Interviewer: What part of the target does the binder cover?

Designer: A mostly helical surface of a DUF1330 domain-containing protein from Betaproteobacteria. It is rich in acidic side chains, with a few basic and nonpolar ones among them. Every structure and outcome here is a computed view of the interface, with no laboratory measurement behind it.

Interviewer: The target sequence is: MPAYIVVDTVIKNEAEMEQYKLRAKPLVEKFGGQYLARGGQLVVKEHKLWSPTRIVLLRFDSVKQAEDFYESVEYQELLPVSRKAADRTFLIVEGIE

The starting binder, a nanobody, is: EVQLVESGGGLVQAGGSLRLFCAASGFTLSDGLMAWLRQAPGKRREWVALINRHGRTSYADSVKDRFTISRDNAKNTVSLQMNSLKPEDTAIYFCARLINYEEWLWGQGTQVTVSS

Co-folded model of the target and the binder:
């Protein structure tokens, strides 16, 4: 079963966000992840549960691979940069296909 | 109530080996993310090694191929085998467990000193 990482971000610091983006992409790819959306146009129709602003969508071959990425030393080292750059919701969901 | 207790630190000559242990009580360590971190004098705490609930390990570049994190589920312990030790490995080593999203439970640390 594939897995999808959904990230919503509210950017606080553009320079730190660019540093995060540059470091994050090769790491995602190292762990077999694929960007399906990365801050493209977002059309919000309803927002009673949360009001997203910038969505990243990643595909992994499994929840295990997505967790291996998040729980790597490299990604954990990158988290302080992410926290300076943005507030975010980050979740992993098992997909159908 | 949850606790982490490190042991196995000490003084060792450069090139030598040392094995650290971290015993968990109040939770099963195999169902979550466990880590070793270290802090040298005057330096920031840094990641050394991680082992996740799937058993996947990850290492900082500075220790890769020299250190091995492993888990003993029967003893509810995680260990760090440190080989080919260098003076720059001198630090307090902490065992840690991710408990709530971005919150970590820390042990008190164990001193490792590598003499040249």
């Amino acid at each position: 079963m594939p897995a999808y990482i959904v990230v919503d971000t509210v950017i606080k610091n553009e320079a730190e966000m660019e540093q995060y983006k540059l470091r994050a992409k090769p790491l995602v790819e190292k762990f077999g992840g694929q960007y399906l959306a990365r801050g493209g146009q977002l059309v919000v129709k309803e927002h009673k549960l949360w009001s997203p602003t910038r969505i990243v969508l990643l595909r992994f071959d499994s929840v295990k691979q997505a967790e291996d990425f998040y729980e790597s030393v490299e990604y954990q080292e990158l988290l302080p940069v992410s926290r300076k750059a943005a507030d975010r919701t980050f979740l992993i969901v098992e997909g159908i296909e | 109530e949850v606790q982490l207790v490190e042991s196995g630190g000490g003084l060792v000559q450069a090139g030598g080996s040392l094995r650290l242990f971290c015993a968990a009580s109040g939770f099963t360590l195999s169902d979550g993310l466990m880590a070793w971190l270290r802090q040298a004098p005057g330096k920031r705490r840094e990641w050394v090694a991680l082992i996740n609930r799937h058993g996947r390990t990850s290492y900082a570049d500075s220790v890769k191929d020299r250190f091995t994190i492993s888990r003993d589920n029967a003893k509810n312990t995680v260990s760090l085998q440190m080989n080919s030790l260098k003076p720059e490995d001198t630090a307090i080593y902490f065992c840690a467990r991710l408990i709530n999203y971005e919150e970590w439970l820390w042990g008190q640390g164990t001193q490792v000193t590598v003499s040249s």

How do they meet?

Designer: Numbering runs sequentially along each chain, with no antibody scheme. In the binder's CDR2, Asn52, Arg53, His54 and Arg56 face the target's Lys64, Glu67, Asp68 and Glu71, while Leu50 and Ser58 lie against target Ser72 and Val73. CDR1's Leu33 rests on target Glu71, framework Trp47 meets target Gln76 and Glu77, and CDR3's Glu102 pairs with target Arg83. Each step mutates the baseline, meaning the best binder so far.

Interviewer: What does L29D+H54R do?

Designer: It is expected to hurt badly. The model cannot place this binder reliably. His54 was against the target's Lys64 and hydrogen-bonded to its Glu67, so arginine may clash with the lysine's charge. CDR1's Leu29 had no regular target contact, but aspartate could disturb its loop. Either might be responsible.

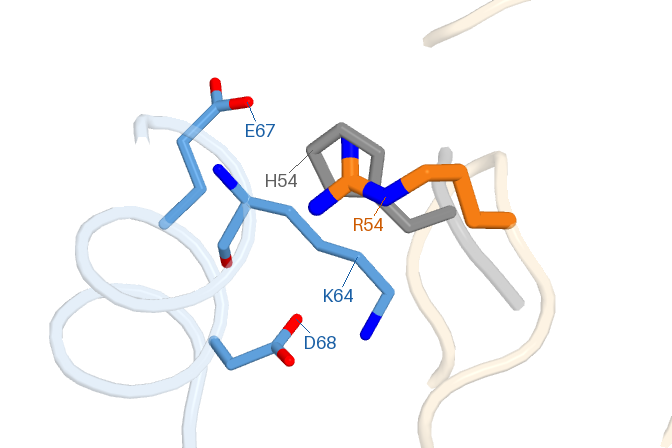
H54R overlaid on the earlier pose near target Lys64, Glu67 and Asp68, with the old side chain gray, the new one orange and target residues blue. Throughout, dashed lines are the polar contacts of just the one model drawn; the text follows the consensus of the predictions, so the two can differ.

Interviewer: And H54W?

Designer: Predicted affinity is higher. Tryptophan keeps the hydrogen bond to target Glu67 and the contact with Lys64, and reaches Val63 too. Its larger ring probably covers more nonpolar surface while still offering an NH donor. Trp54 joins the baseline.

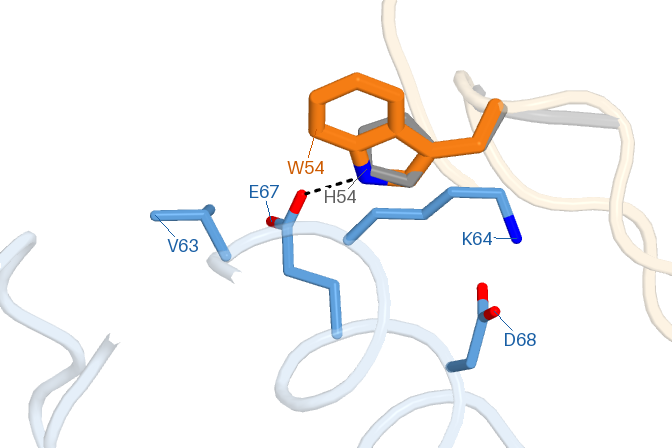
H54W beside target Val63, Lys64, Glu67 and Asp68.

Interviewer: What about W104S, in CDR3?

Designer: Predicted affinity is much lower. Trp104 only grazed target Gln76, and serine makes no lasting contact. However, the binder's Glu102 loses its salt bridge to target Arg83, and its Tyr101 settles against that arginine. The tryptophan may support the loop's shape.

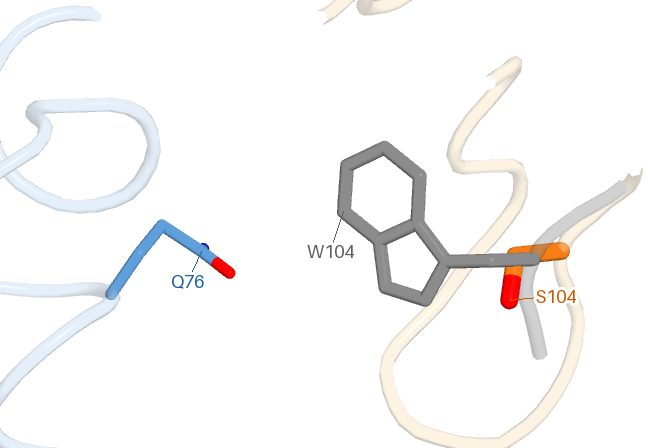
W104S near target Gln76.

Interviewer: How does R56Q+Y59W fare?

Designer: The pair is expected to hurt a great deal. Gln56 still touches target Asp68 but gives up arginine's salt bridge, which may outweigh removing a positive charge near target Lys64. CDR2 position 59 just brushes target Val73 with either ring. The two effects can't be separated.

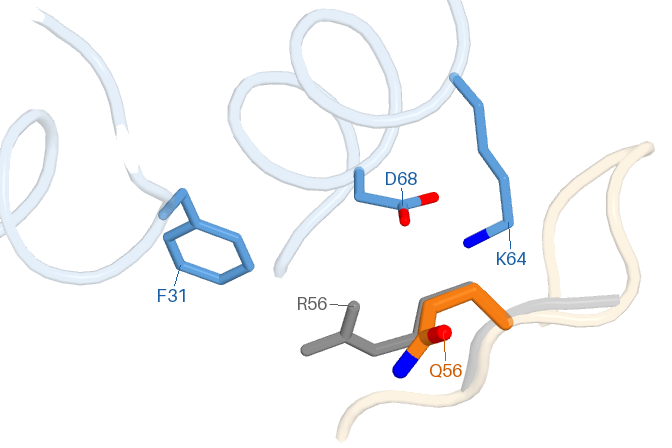
R56Q with target Phe31, Lys64 and Asp68.

Interviewer: Suppose the mutation is W54E.

Designer: That lowers predicted affinity. Glutamate hardly reaches target Lys64 and loses Val63 and the hydrogen bond to Glu67. Nearby, the binder's Asn52 lets go of target Asp68 and Glu71, and its Arg53 loses the salt bridge to Glu67. An acid facing acids plausibly pushes the loop away.

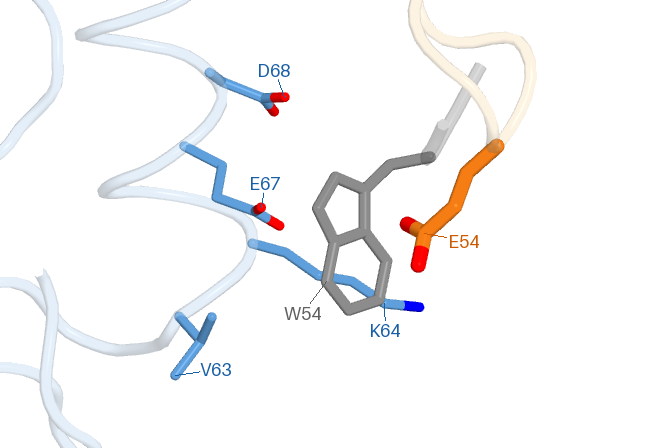
W54E among target Val63, Lys64, Glu67 and Asp68.

Interviewer: What comes of L33V+Y59R+W104I?

Designer: Together they are expected to hurt. Val33 still rests on target Glu71, and Arg59 skims Val73 as tyrosine did. Ile104 loses the faint contact with Gln76, and again binder Tyr101 engages target Arg83 while the Glu102 salt bridge disappears. That echo of W104S makes position 104 a suspect, without clearing the others.

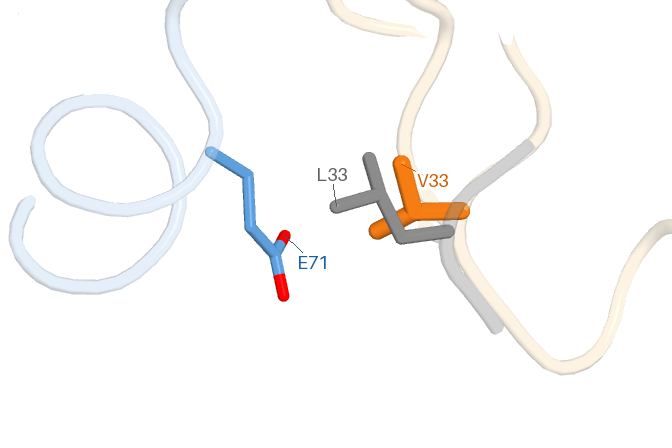
L33V next to target Glu71.

Interviewer: What happens with N52D?

Designer: Predicted affinity falls sharply, and no reliable bound arrangement emerges. Asn52 hydrogen-bonded to target Asp68 and lay against Glu71. Aspartate has nearly the same shape but replaces the amide donor with a negative charge, which those acids probably repel.

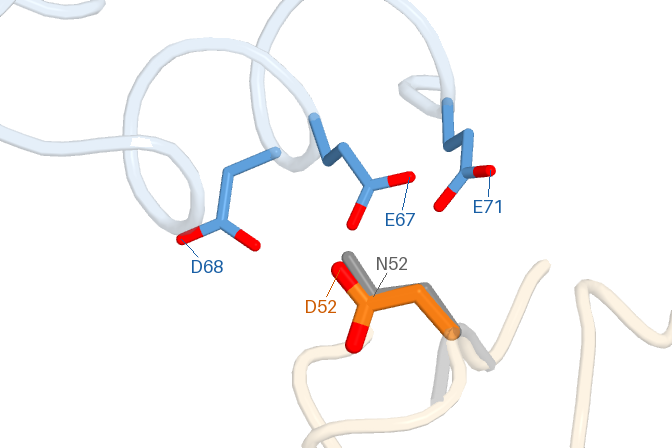
N52D overlaid on the earlier pose, with target Glu67, Asp68 and Glu71.

Interviewer: And L33Q+Y59L?

Designer: This step is expected to hurt considerably. Gln33 still meets target Glu71, Leu59 stays at the edge of Val73, and binder Trp47 loses contact with target Glu77. Those small shifts don't explain so large a drop.

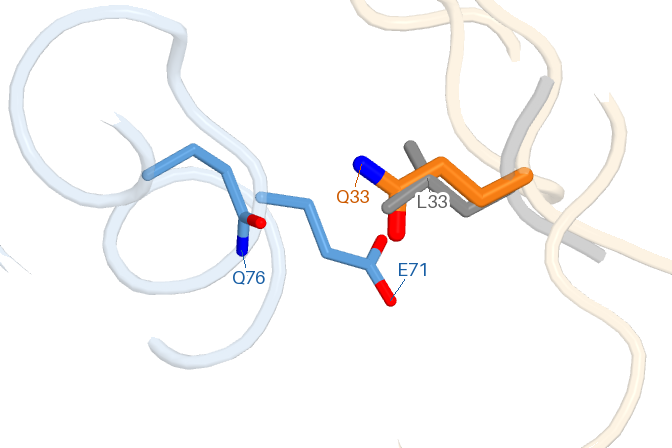
L33Q near target Glu71 and Gln76.

Interviewer: Where does L50A+E102D lead?

Designer: To higher predicted affinity, so both enter the baseline. Leu50 sat against target Ser72 and Val73, whereas alanine only grazes Glu71 and Val73. The shorter Asp102 loses the salt bridge to target Arg83. Binder Arg56 gains contact with target Phe31, and binder Ser58 loses its hydrogen bond to target Glu74. Less bulk might let CDR2 settle differently, but the contacts don't really explain the gain, and neither mutation is isolated.

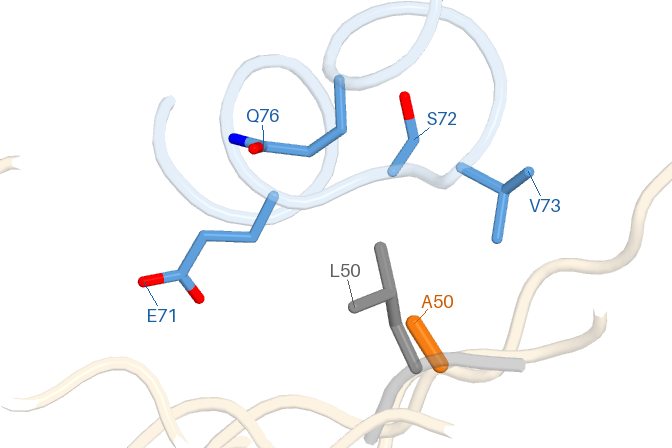
L50A facing target Glu71, Ser72, Val73 and Gln76.

Interviewer: What about N52S+Y59F+D102Y?

Designer: Predicted affinity is far lower, with the binder's placement left uncertain. Tyr59 and Asp102 had only marginal contacts, while Asn52 hydrogen-bonded to target Asp68. Serine may be too short to do that job, though the other mutations could contribute.

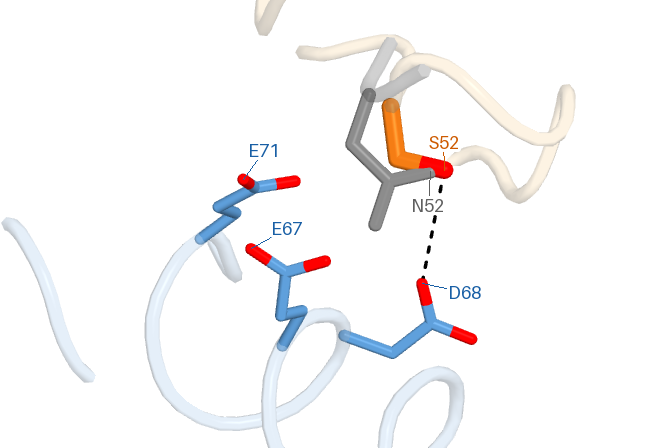
N52S with target Glu67, Asp68 and Glu71.

Interviewer: How about M34T+R56S+D102E?

Designer: The combination is expected to help, and it becomes the baseline. Ser56 trades arginine's salt bridge and Phe31 contact for hydrogen bonds to target Lys64 and Asp68. A hydroxyl can both donate and accept, and it puts no positive charge beside the lysine. Glu102 restores the salt bridge to target Arg83. Binder Asn52 also gains a hydrogen bond to target Glu71, and Trp54 regains Val63. CDR1 position 34 has no consistent target contact either way. The credit belongs to the set.

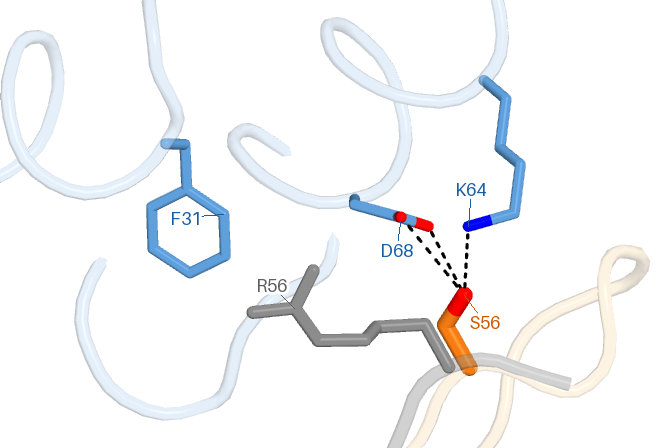
R56S with target Phe31, Lys64 and Asp68.

Interviewer: What does S58K do?

Designer: It is expected to hurt severely. Ser58 nestled against target Ser72 and Val73 and hydrogen-bonded to the Val73 backbone. With lysine, the model finds no convincing fit. The long side chain probably lacks room, despite the acids nearby.

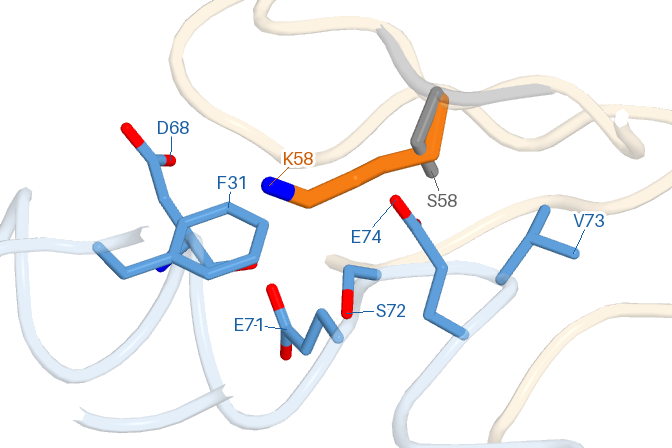
S58K overlaid on the earlier pose, near target Asp68, Glu71, Ser72, Val73 and Glu74.

Interviewer: And Y59V?

Designer: Predicted affinity is about the same, so the baseline stays. Valine brushes target Val73 as tyrosine did, and binder Ser58 picks up a hydrogen bond to target Glu74 without evident benefit. The ring appears dispensable.

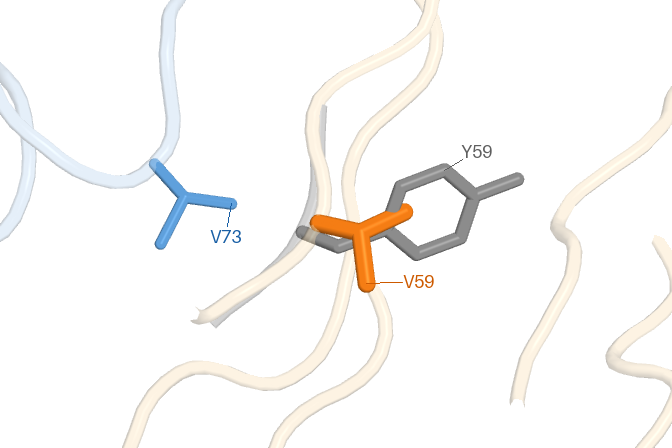
Y59V beside target Val73.

Interviewer: What about Y59F by itself?

Designer: It is expected to make little difference, and Tyr59 remains. Phenylalanine keeps the same light touch on target Val73, so the hydroxyl seems to add little. That suggests the earlier loss with N52S+Y59F+D102Y came from the other mutations.

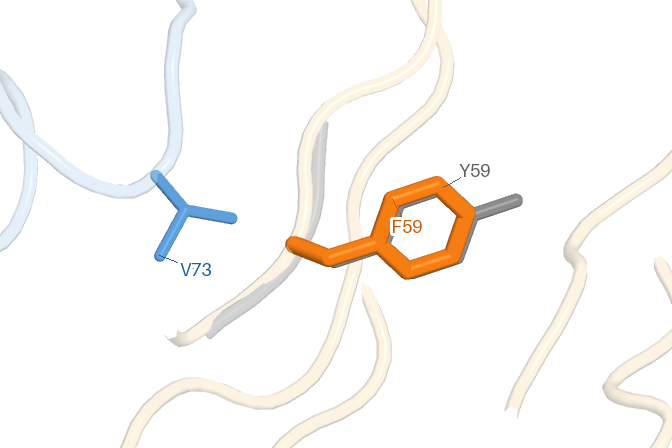
Y59F beside target Val73.

Interviewer: How does W54R+S56R turn out?

Designer: Predicted affinity drops steeply, and the complex has no dependable pose. The step removes the ring that covered target Val63 and Lys64, along with the hydroxyl that bonded to Lys64 and Asp68. Placing both arginines near that lysine may cause crowding and repulsion. Earlier baselines accommodated Arg56, so suspicion leans toward Arg54 or the pairing.

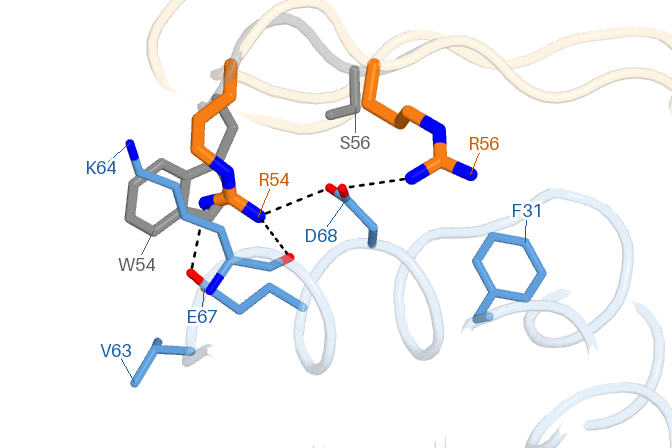
W54R+S56R with target Phe31, Val63, Lys64, Glu67 and Asp68.

Interviewer: And S58R?

Designer: Predicted affinity is much lower here too. The model cannot settle on a placement once the serine against target Ser72 and Val73 is replaced. As with lysine, a long charged side chain seems a poor substitute for a small hydroxyl bonded to the target's backbone.

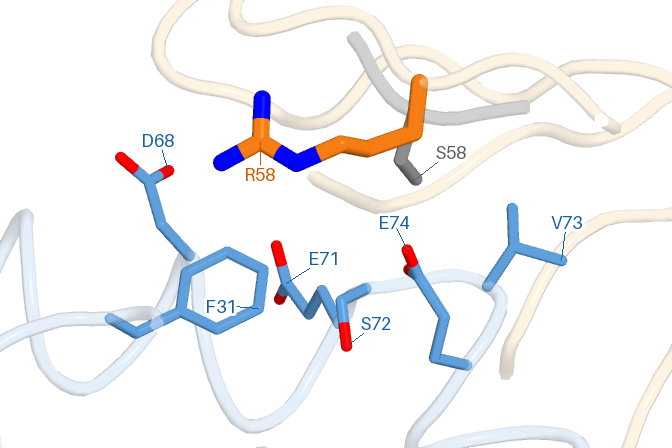
S58R overlaid on the earlier pose, near target Asp68, Glu71, Ser72, Val73 and Glu74.

Interviewer: What is the outcome of L33F+S56N+Y59F?

Designer: They are expected to hurt heavily. Phe33 touches target Gln76 as well as Glu71, but Asn56 merely rests on Asp68, without serine's hydrogen bonds. Binder Asn52 loses its bond to target Glu71, and Trp54 slips off Val63. Y59F alone changed little, so the larger side chains at 33 or 56 probably displace CDR2.

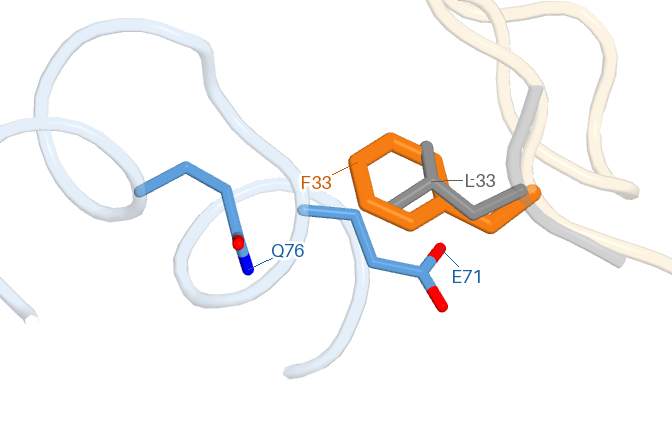
L33F near target Glu71 and Gln76.

Interviewer: Which design is best overall?

Designer: The baseline carrying M34T+L50A+H54W+R56S, with position 102 back to glutamate. Its predicted affinity is far higher than the starting binder's, and its interface is modelled with confidence.

Its sequence is: EVQLVESGGGLVQAGGSLRLFCAASGFTLSDGLTAWLRQAPGKRREWVAAINRWGSTSYADSVKDRFTISRDNAKNTVSLQMNSLKPEDTAIYFCARLINYEEWLWGQGTQVTVSS

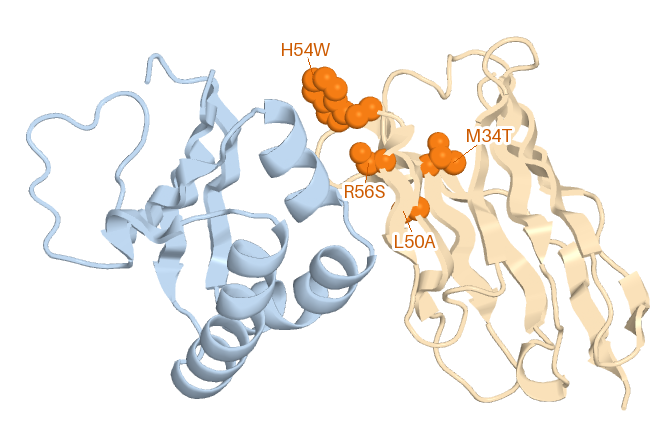
The final complex, with the target pale blue, the binder pale orange and side chains that differ from the start as orange spheres.

Interviewer: So what does this target want from a binder?

Designer: The predictions favor a CDR2 that offers hydrogen-bond donors to the acidic helix. That means Asn52 for target Asp68 and Glu71, Arg53 for Glu67, and Trp54, which bonds to Glu67 while covering Val63 and Lys64. Small hydroxyls suit position 56, between target Lys64 and Asp68, and position 58, against the Val73 backbone. The support for Ser56, like that for Ala50 and Thr34, comes only from combined mutations.

Around that core, they favor keeping the binder's Leu33 on target Glu71, Trp47 on Gln76 and Glu77, and Trp104 despite its slight contact. Glu102 pairs with target Arg83, although one improved design managed without that bridge. Position 59 tolerates valine or phenylalanine. The predictions disfavor acids at 52 or 54, long basic side chains at 58, and probably arginine at 54. Even on this acidic surface, positive charge appears useful only where it fits.